# Reshaping a minibinder against a bacterial general stress protein

A tryptophan, offering a broad indole ring from one of the target's helices, was the most distinctive residue of this site. The target was a bacterial general stress protein with an FMN-binding split barrel domain, and the binder was a three-helix design of 63 residues.

Target sequence: MMQLTLASLAEKMKDIDFAMLSTHADDGQIGARPMSNNRDVAYGGDSYYFTTEDTLMVKDIERDPRVGLSFQGRTGLLKQNPLFIAVEGRADLIRDRDAFEAHWNSDLQGWFEEGPDTPGLVMIRVHAERAHVWDGENEAEMELG

Starting binder: DRERERARQLAEYIVDQAIEQGNAASLASAFEILMAMKEEYPDDAEFYYQEIKRLVIAFNKRY

Computed backbone of the complex, before any changes:
Amino acid sequence: MMQLTLASLAEKMKDIDFAMLSTHADDGQIGARPMSNNRDVAYGGDSYYFTTEDTLMVKDIERDPRVGLSFQGRTGLLKQNPLFIAVEGRADLIRDRDAFEAHWNSDLQGWFEEGPDTPGLVMIRVHAERAHVWDGENEAEMELG
Amino acid sequence: DRERERARQLAEYIVDQAIEQGNAASLASAFEILMAMKEEYPDDAEFYYQEIKRLVIAFNKRY
């Protein structure tokens, strides 16, 4: 079994631009949608995403903060070393303007023209509790707390 | 490169159409296509990244 540390997990996360966030939907189903990772920040066990108040994911998280994040790295055309990462986590909904500024990045300006002052803006922090990695034939799991 | 330019224009069109339709199937199809285009045209990866983010925002308004 491969040894997984936060540093090696962060290295595997480094170039993965998008993840699937899974939430507990209203009817006992699982809702999921793509999220954009902050490519300028090394992974430290938390993932930060911006959305708005009136989305299903915000409603789901308010009801139940347990979430999943799924990451996939690409190995090129032949996929000689596919990388999959599954995170079990808990989500917080953050509405503090200073927190928005602390996690804002230049990529977001084209999406939220009003910046951190965007009406209804919400930041989701997903704290990873456990991560599972499949890296080619290697597999590892770690607890992050 | 004229092929790269055509691909970028097609990507913009695909994303515009998917957002206009606004349903999960259209958005998901466009997402997969754009992810593949980003991989196929690595010299333009930043462009495709930004177009995929347009799709992500559209998903985030519904889901």
């Amino acid at each position: 079994m491969m040894q997984l540390t936060l540093a090696s997990l962060a290295e595997k996360m480094k170039d993965i631009d998008f993840a699937m966030l899974s939430t507990h939907a209203d009817d006992g189903q699982i809702g999921a949608r793509p999220m954009s990772n902050n490519r300028d920040v090394a992974y430290g066990g938390d993932s930060y995403y911006f959305t708005t108040e009136d989305t299903l994911m915000v409603k789901d998280i308010e009801r139940d903060p347990r979430v999943g994040l799924s990451f996939q790295g690409r190995t090129g055309l032949l996929k000689q070393n596919p990388l999959f990462i599954a995170v079990e986590g808990r989500a917080d909904l953050i509405r503090d303007r200073d927190a928005f500024e602390a996690h804002w990045n230049s990529d977001l300006q084209g999406w939220f023209e009003e910046g951190p002052d965007t009406p209804g803006l919400v930041m989701i922090r997903v704290h990873a509790e456990r991560a599972h990695v499949w890296d080619g034939e290697n597999e590892a799991e770690m607890e992050l707390g | 490169d004229r092929e790269r330019e055509r691909a970028r224009q097609l990507a913009e069109y695909i994303v515009d159409q998917a957002i206009e339709q606004g349903n999960a199937a259209s958005l998901a199809s466009a997402f997969e296509i754009l992810m593949a285009m980003k991989e196929e045209y690595p010299d333009d990866a930043e462009f495709y990244y930004q177009e995929i983010k347009r799709l992500v925002i559209a998903f985030n308004k519904r889901y």

At the outset, the binder's second and third helices covered target Phe18 and Pro34, and the third also reached target Trp111 and Met57. Nothing was measured in a laboratory: every structure and every effect came from a computational prediction.

Each variant was built on, and compared with, the best design so far, called the template. Residues belong to the binder unless marked as the target's.

## Ile52Ala and Tyr63Arg

The predicted effect of this pair was negative. Ile52, in helix 3, had rested on target Phe18, while the terminal Tyr63 had hydrogen-bonded through its backbone to target Arg33 and Met57. The variant could not be placed reliably, so a loss of hydrophobic cover with the small alanine was only a possible explanation.

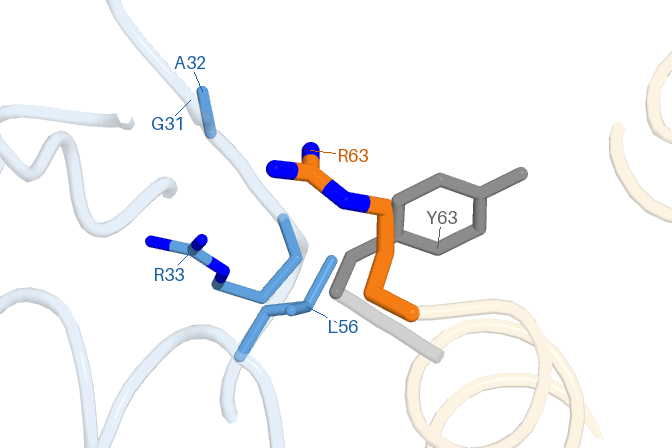
Tyr63Arg, with the old side chain in gray, the new one in orange, and target Gly31, Ala32, Arg33 and Leu56 in blue. Throughout, dashed lines are the polar contacts of just the one model drawn; the text goes by what most predictions agree on, which may be fewer bonds.

## Lys53Glu and Ile57Leu

These helix 3 mutations had a neutral predicted effect and were not kept. Lys53 had lain against target Phe18 and Trp111, whereas Glu53 hydrogen-bonded to target Ser36. Leu57 preserved isoleucine's contact with target Trp111, and Gln50 gained a hydrogen bond to target Asp107. New polar contacts may have offset lost packing.

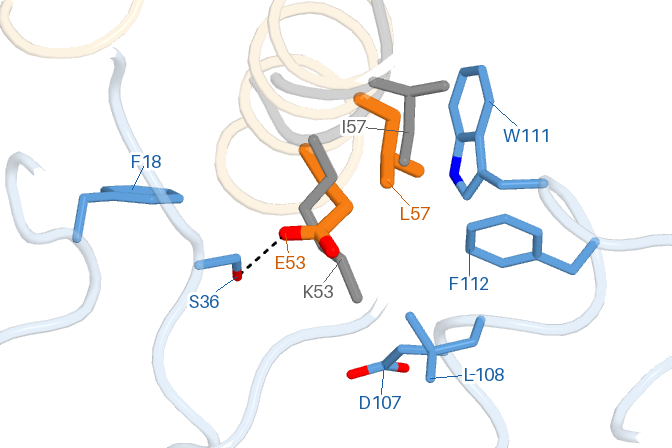
Lys53Glu and Ile57Leu beside target Phe18, Ser36, Asp107 and Trp111.

## Glu39Ala, Glu46Val, Tyr49Trp and Ile52Thr

Together, these gave a negative predicted effect. In the template, Glu39 touched target Arg74, Glu46 paired with target Arg39, and Tyr49 and Ile52 met target Phe18. Tyr49 also hydrogen-bonded to target Asp107. No dependable model of the new complex emerged to show which change mattered.

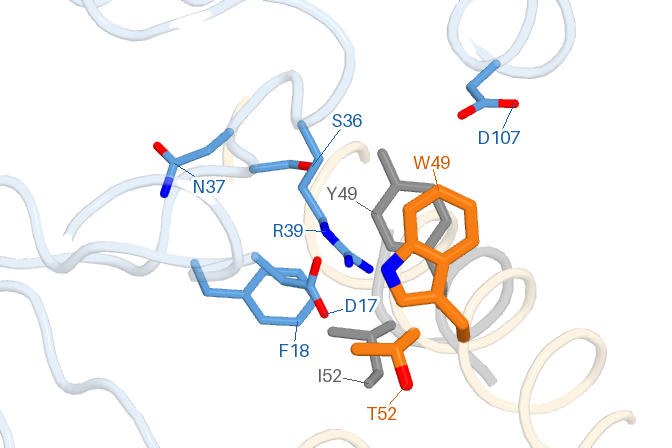
Tyr49Trp and Ile52Thr near target Asp17, Phe18, Arg39 and Asp107.

## Met35Gln, Tyr49Met, Lys53Arg and Asn60Gln

The predicted effect was strongly positive, and this variant became the template. The binder shifted, with position 35 moving from target Phe18 to target Arg74, and position 49 leaving the target's Phe18 region for its Trp111. Arg53 lay against target Gly110 and Trp111. Gln60 kept asparagine's hydrogen bond to the backbone of target Pro34 and reached target Arg33.

Elsewhere, Val56 met target Trp111 and Lys61 formed a salt bridge with target Asp54, while Glu46 lost its own. Arginine and methionine both pack well against indole rings, which may have helped, but no mutation could be credited alone.

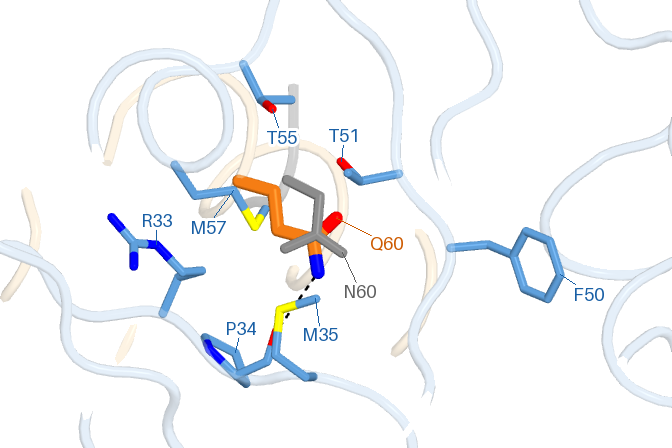
Asn60Gln among target Arg33, Pro34, Met35 and Met57.

## Ala24Tyr and Arg62Asn

Both were carried forward, as their predicted effect was positive. Tyr24, in helix 2, brushed target Met20 and Ala32, where alanine had made no lasting contact. Asn62 grazed target Leu56 much as arginine had, and Met49 left target Trp111. Such faint contacts did not clearly explain the gain.

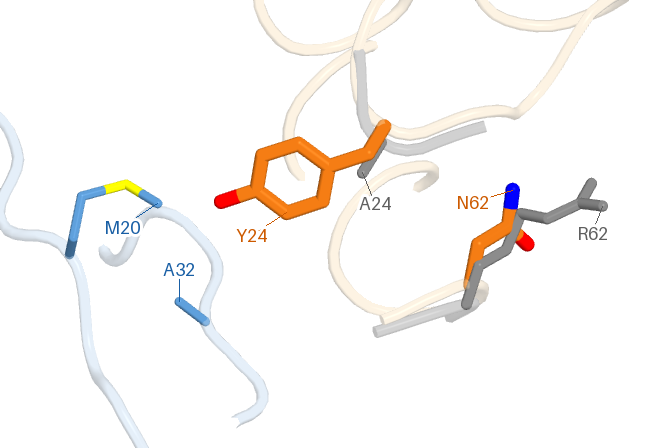
Ala24Tyr and Arg62Asn, shown with target Met20 and Ala32.

## Met37Leu, Glu46Pro and Phe59Leu

Here the predicted effect was negative. Positions 37 and 46 had no persistent target contact before or after. Leu59 stayed on target Pro34 but lost phenylalanine's contact with target Arg33. Either that loss or a change within the binder could have been responsible.

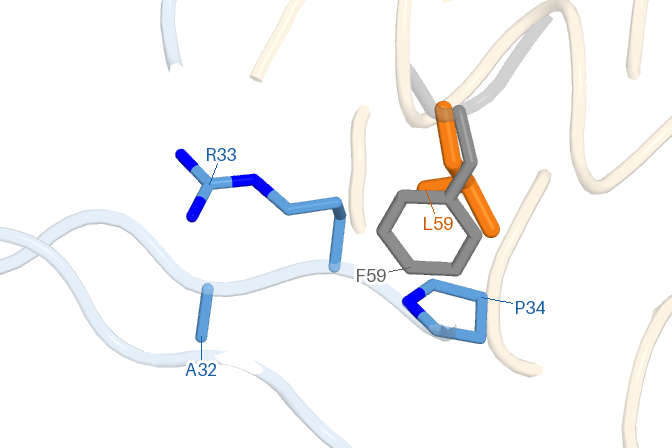
Phe59Leu next to target Ala32, Arg33 and Pro34.

## Arg53Leu and Tyr63Asp

This pair had a strongly negative predicted effect. Leu53 kept target Trp111 but traded target Gly110 for target Asp107 and Leu108, and Asp63 formed a salt bridge with target Arg33 in place of a backbone hydrogen bond. The binder moved, taking Ile52 off target Phe18 and Val56 off target Trp111. An attractive new charge pair apparently could not make up for the disturbed packing.

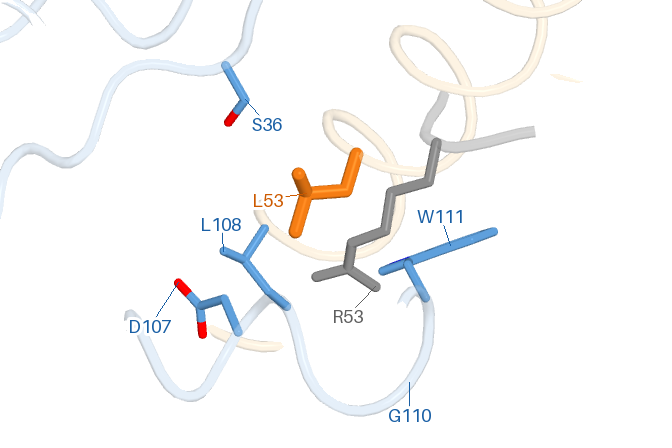
Arg53Leu with target Asp107, Leu108, Gly110 and Trp111.

## Tyr24His, Arg53Asn, Ile57Phe and Tyr63Arg

The predicted effect was again strongly negative. His24 lost tyrosine's light contacts, Asn53 hydrogen-bonded to target Ser36, and Phe57 spread across target Leu108, Trp111 and Phe112. Arg63 leaned on the like-charged target Arg33. Ile52 and Val56 lost the same contacts as in the preceding variant, suggesting that Arg53, replaced in both, had helped orient the binder.

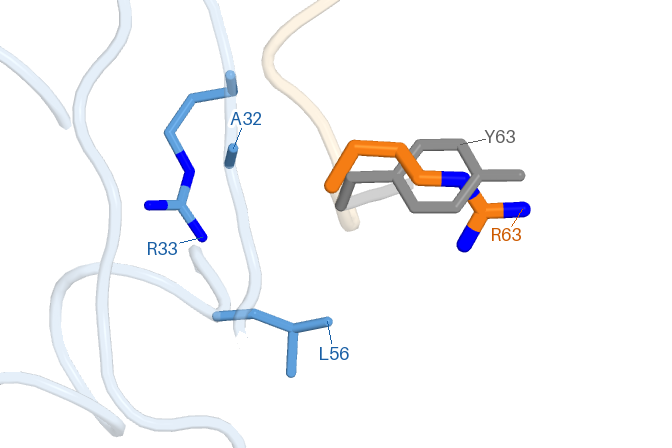
Tyr63Arg alongside target Ala32, Arg33 and Leu56.

## Gln35Ser, Val56Phe, Phe59Val and Gln60Glu

A strongly negative predicted effect followed, with no trustworthy placement of the binder. Gln35 had only skimmed target Phe18, but Val56, Phe59 and Gln60 had all engaged target Pro34. Phenylalanine may have been too bulky at 56, and glutamate lacks the amide with which glutamine can donate a hydrogen bond to a backbone carbonyl.

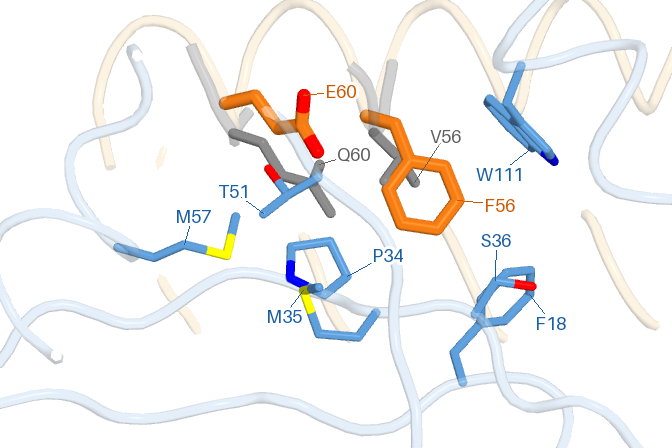
Val56Phe and Gln60Glu amid target Phe18, Pro34, Met35 and Trp111.

## Ala28Met, Asp43Glu, Ile57Lys and Tyr63Phe

The predicted effect was positive, so all four entered the template. Met28 reached target Met20, which alanine had not. Lys57 still lay on target Trp111 and added a hydrogen bond to its backbone, a double role suited to a long carbon chain tipped with an amine. Either addition could have helped. Phe63 retained the backbone hydrogen bond to target Arg33, and loop position 43 remained outside the interface.

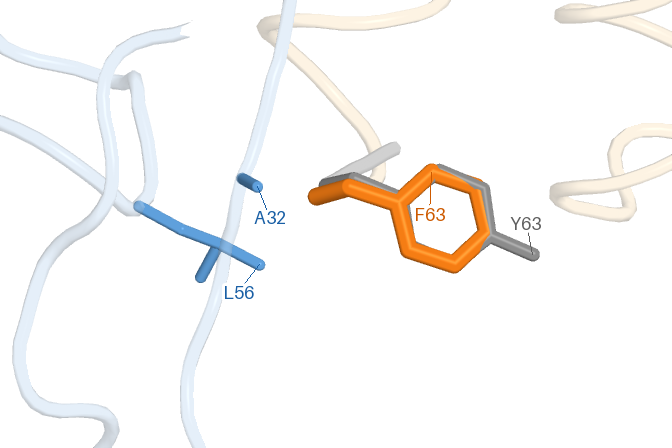
Tyr63Phe near target Ala32 and Leu56.

## Ile19Leu, Glu46Pro and Phe59Leu

This trio had a positive predicted effect and was adopted. Positions 19 and 46 stayed clear of the target, and Leu59 kept target Pro34 while giving up target Arg33. Lys61 gained a main-chain hydrogen bond with target Leu56.

Glu46Pro and Phe59Leu had earlier fared poorly alongside Met37Leu. The difference could have come from the third mutation or from the changed template, so a rejected group may still contain usable mutations.

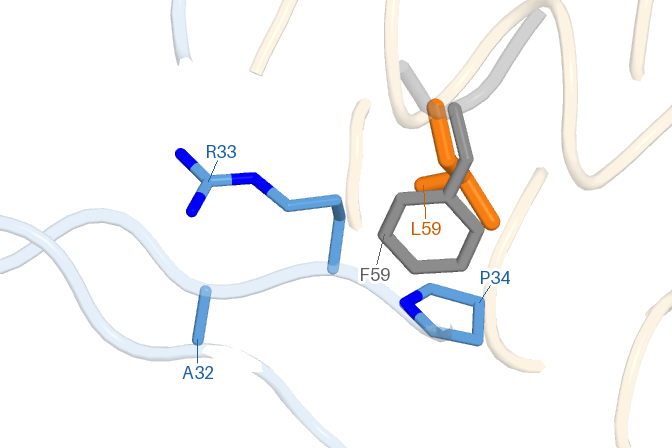
Phe59Leu beside target Ala32, Arg33 and Pro34.

## Phe31Leu, Arg53Phe and Lys57Pro

For these mutations, the predicted effect was strongly negative. Leu31 lost target Phe18, while Phe53 picked up that ring and left target Gly110. Pro57 touched target Trp111 without lysine's hydrogen bond, and Val56 came off target Pro34. A proline this far into helix 3 may also have distorted it.

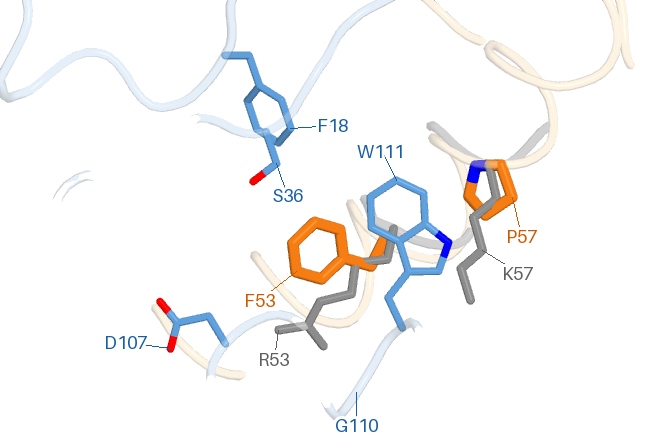
Arg53Phe and Lys57Pro with target Phe18, Ser36, Gly110 and Trp111.

## Gln60Asp, Lys61Asp and Phe63Tyr

These C-terminal changes produced a strongly negative predicted effect. Asp60 lost the hydrogen bond to target Pro34. Asp61 gave up both the salt bridge to target Asp54, whose charge it now shared, and the main-chain bond to target Leu56. Tyr63 found new partners, including the target's own Asp60, but released target Arg33. Dismantling this polar network probably accounted for the decline.

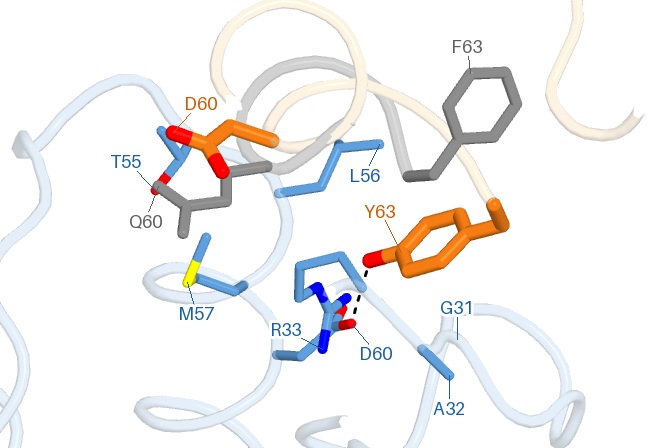
Gln60Asp and Phe63Tyr among the target's Arg33, Leu56, Met57 and Asp60.

## Val56Ile and Leu59Phe

Enlarging these side chains had a negative predicted effect. Ile56 added target Phe18 and Phe59 regained target Arg33, but Gln60 lost that arginine and Lys61 lost its bond to target Leu56. The extra bulk may have kept the end of helix 3 from settling.

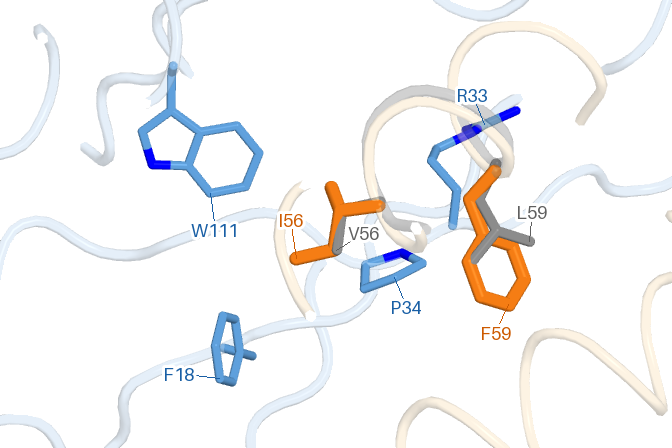
Val56Ile and Leu59Phe near target Phe18, Arg33, Pro34 and Trp111.

## Arg53Phe and Lys57Tyr

The predicted effect of the two aromatics was negative. Both touched target Trp111, and Phe53 also reached target Phe18. However, the contact with target Gly110 disappeared, as did the hydrogen bonds to the backbones of target Trp111 and Leu56. The rings seemed to suit this patch less well than the flexible, basic pair.

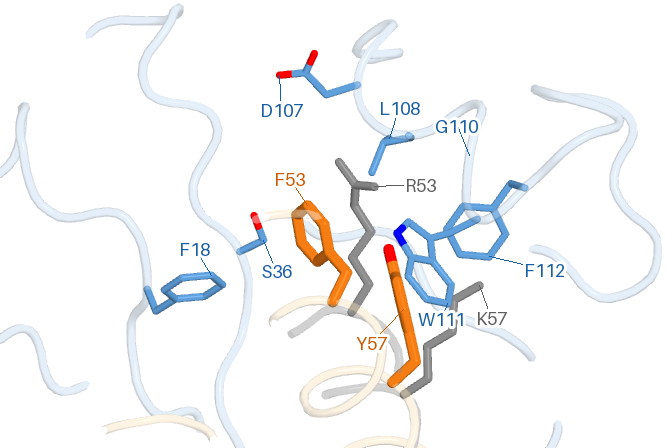
Arg53Phe and Lys57Tyr beside target Phe18, Gly110 and Trp111.

## Phe31Tyr, Ile52Val, Arg53Asp and Gln60Asp

This set had a strongly negative predicted effect and left the binder's position uncertain. Phe31 and Ile52 had covered target Phe18, Arg53 had lain on target Trp111, and Gln60 had bonded to target Pro34. Short, charged aspartates were plausibly poor substitutes, though no reliable new contacts could confirm it.

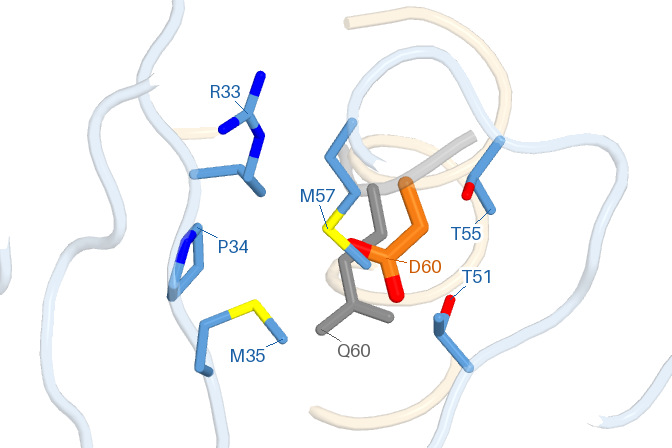
Gln60Asp, with the variant laid onto the template's pose, near target Arg33, Pro34, Met35 and Met57.

## Glu39Ile, Val56Ile, Lys61Glu and Phe63Trp

The combined predicted effect was negative. Ile39 just grazed target Arg74, Ile56 again added target Phe18, and Trp63 kept the backbone bond to target Arg33. Glu61 lost lysine's links to target Asp54 and Leu56. Charge reversal was a likely cause, although Val56Ile had also appeared in an earlier setback.

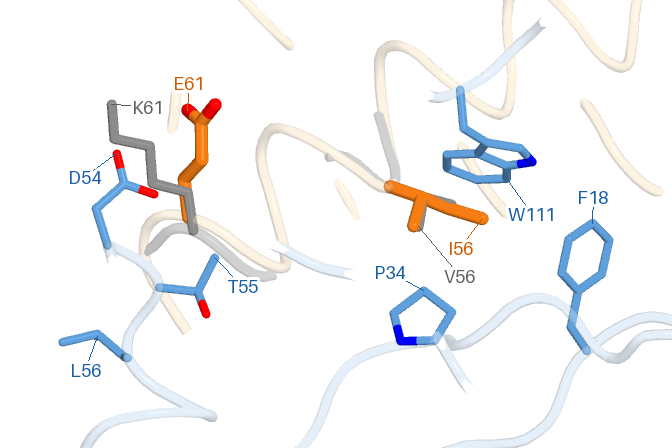
Val56Ile and Lys61Glu with target Phe18, Asp54, Leu56 and Trp111.

## Tyr24His, Met28Ala, Glu40Asp and Leu59Phe

The predicted effect proved strongly negative. In this template Tyr24 hydrogen-bonded to the backbone of target Ala32, which His24 scarcely reached. Ala28 lost target Met20, and position 40 stayed off the interface. Phe59 regained target Arg33, once more accompanied by loss of the bond between Lys61 and target Leu56. The result suggested that the helix 2 contacts mattered, without isolating them.

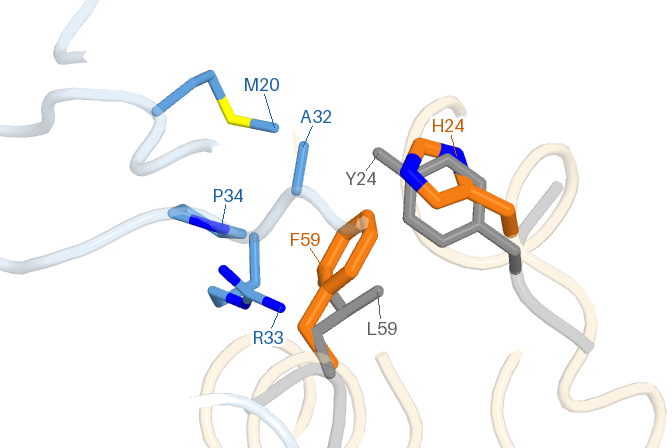
Leu59Phe and Tyr24His alongside target Met20, Ala32, Arg33 and Pro34.

## Arg53Asn, Lys57Val and Gln60Phe

These gave a negative predicted effect. All three new residues touched target Trp111, and Phe60 also met target Met35, Thr51 and Met57. Yet the hydrogen bonds to the backbones of target Pro34 and Trp111 vanished, and Lys61 let go of target Asp54 and Leu56. Added nonpolar contact apparently did not replace those polar interactions.

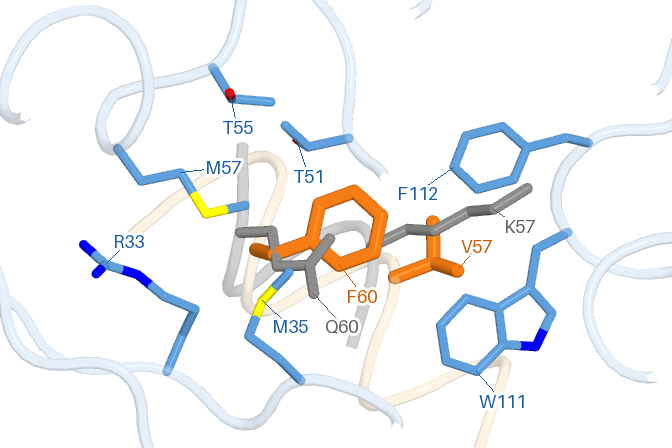
Gln60Phe and Lys57Val among target Met35, Thr51, Met57 and Trp111.

## The resulting design

The best design was the template formed by adding Ile19Leu, Glu46Pro and Phe59Leu. It also carried Ala24Tyr, Ala28Met, Met35Gln, Asp43Glu, Tyr49Met, Lys53Arg, Ile57Lys, Asn60Gln, Arg62Asn and Tyr63Phe. Relative to the start, the predicted effect was strongly positive, and the interface was modelled with confidence.

Final binder: DRERERARQLAEYIVDQALEQGNYASLMSAFEILQAMKEEYPEDAPFYMQEIRRLVKALQKNF

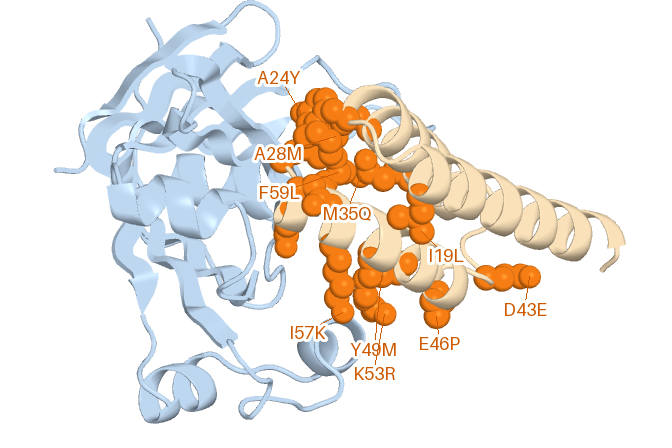
The whole final complex, with the target in pale blue, the binder in pale orange and side chains that differ from the start as orange spheres.

## What this target wanted from a binder

The predictions favored a hydrophobic center, with Phe31, Met49 and Ile52 on target Phe18, and the modestly sized Val56 and Leu59 on target Pro34. At target Trp111 they favored the long, basic Arg53 and Lys57. Along helix 2, they preferred side chains large enough to reach the target's strands: Tyr24 to target Ala32, and Met28 to target Met20.

Polar contacts completed the favored interface: an amide at 60 for the backbone of target Pro34, and lysines at 38 and 61 for target Asp17 and Asp54. Aromatic residues at 63 usually preserved the backbone bond to target Arg33.

Because mutations came in groups, the preferences at single positions remained inferences. The predictions argued against acids at 60 or 61, replacing Arg53, shrinking Ile52, enlarging Val56, and gaining packing at the cost of hydrogen bonds to the target's backbone.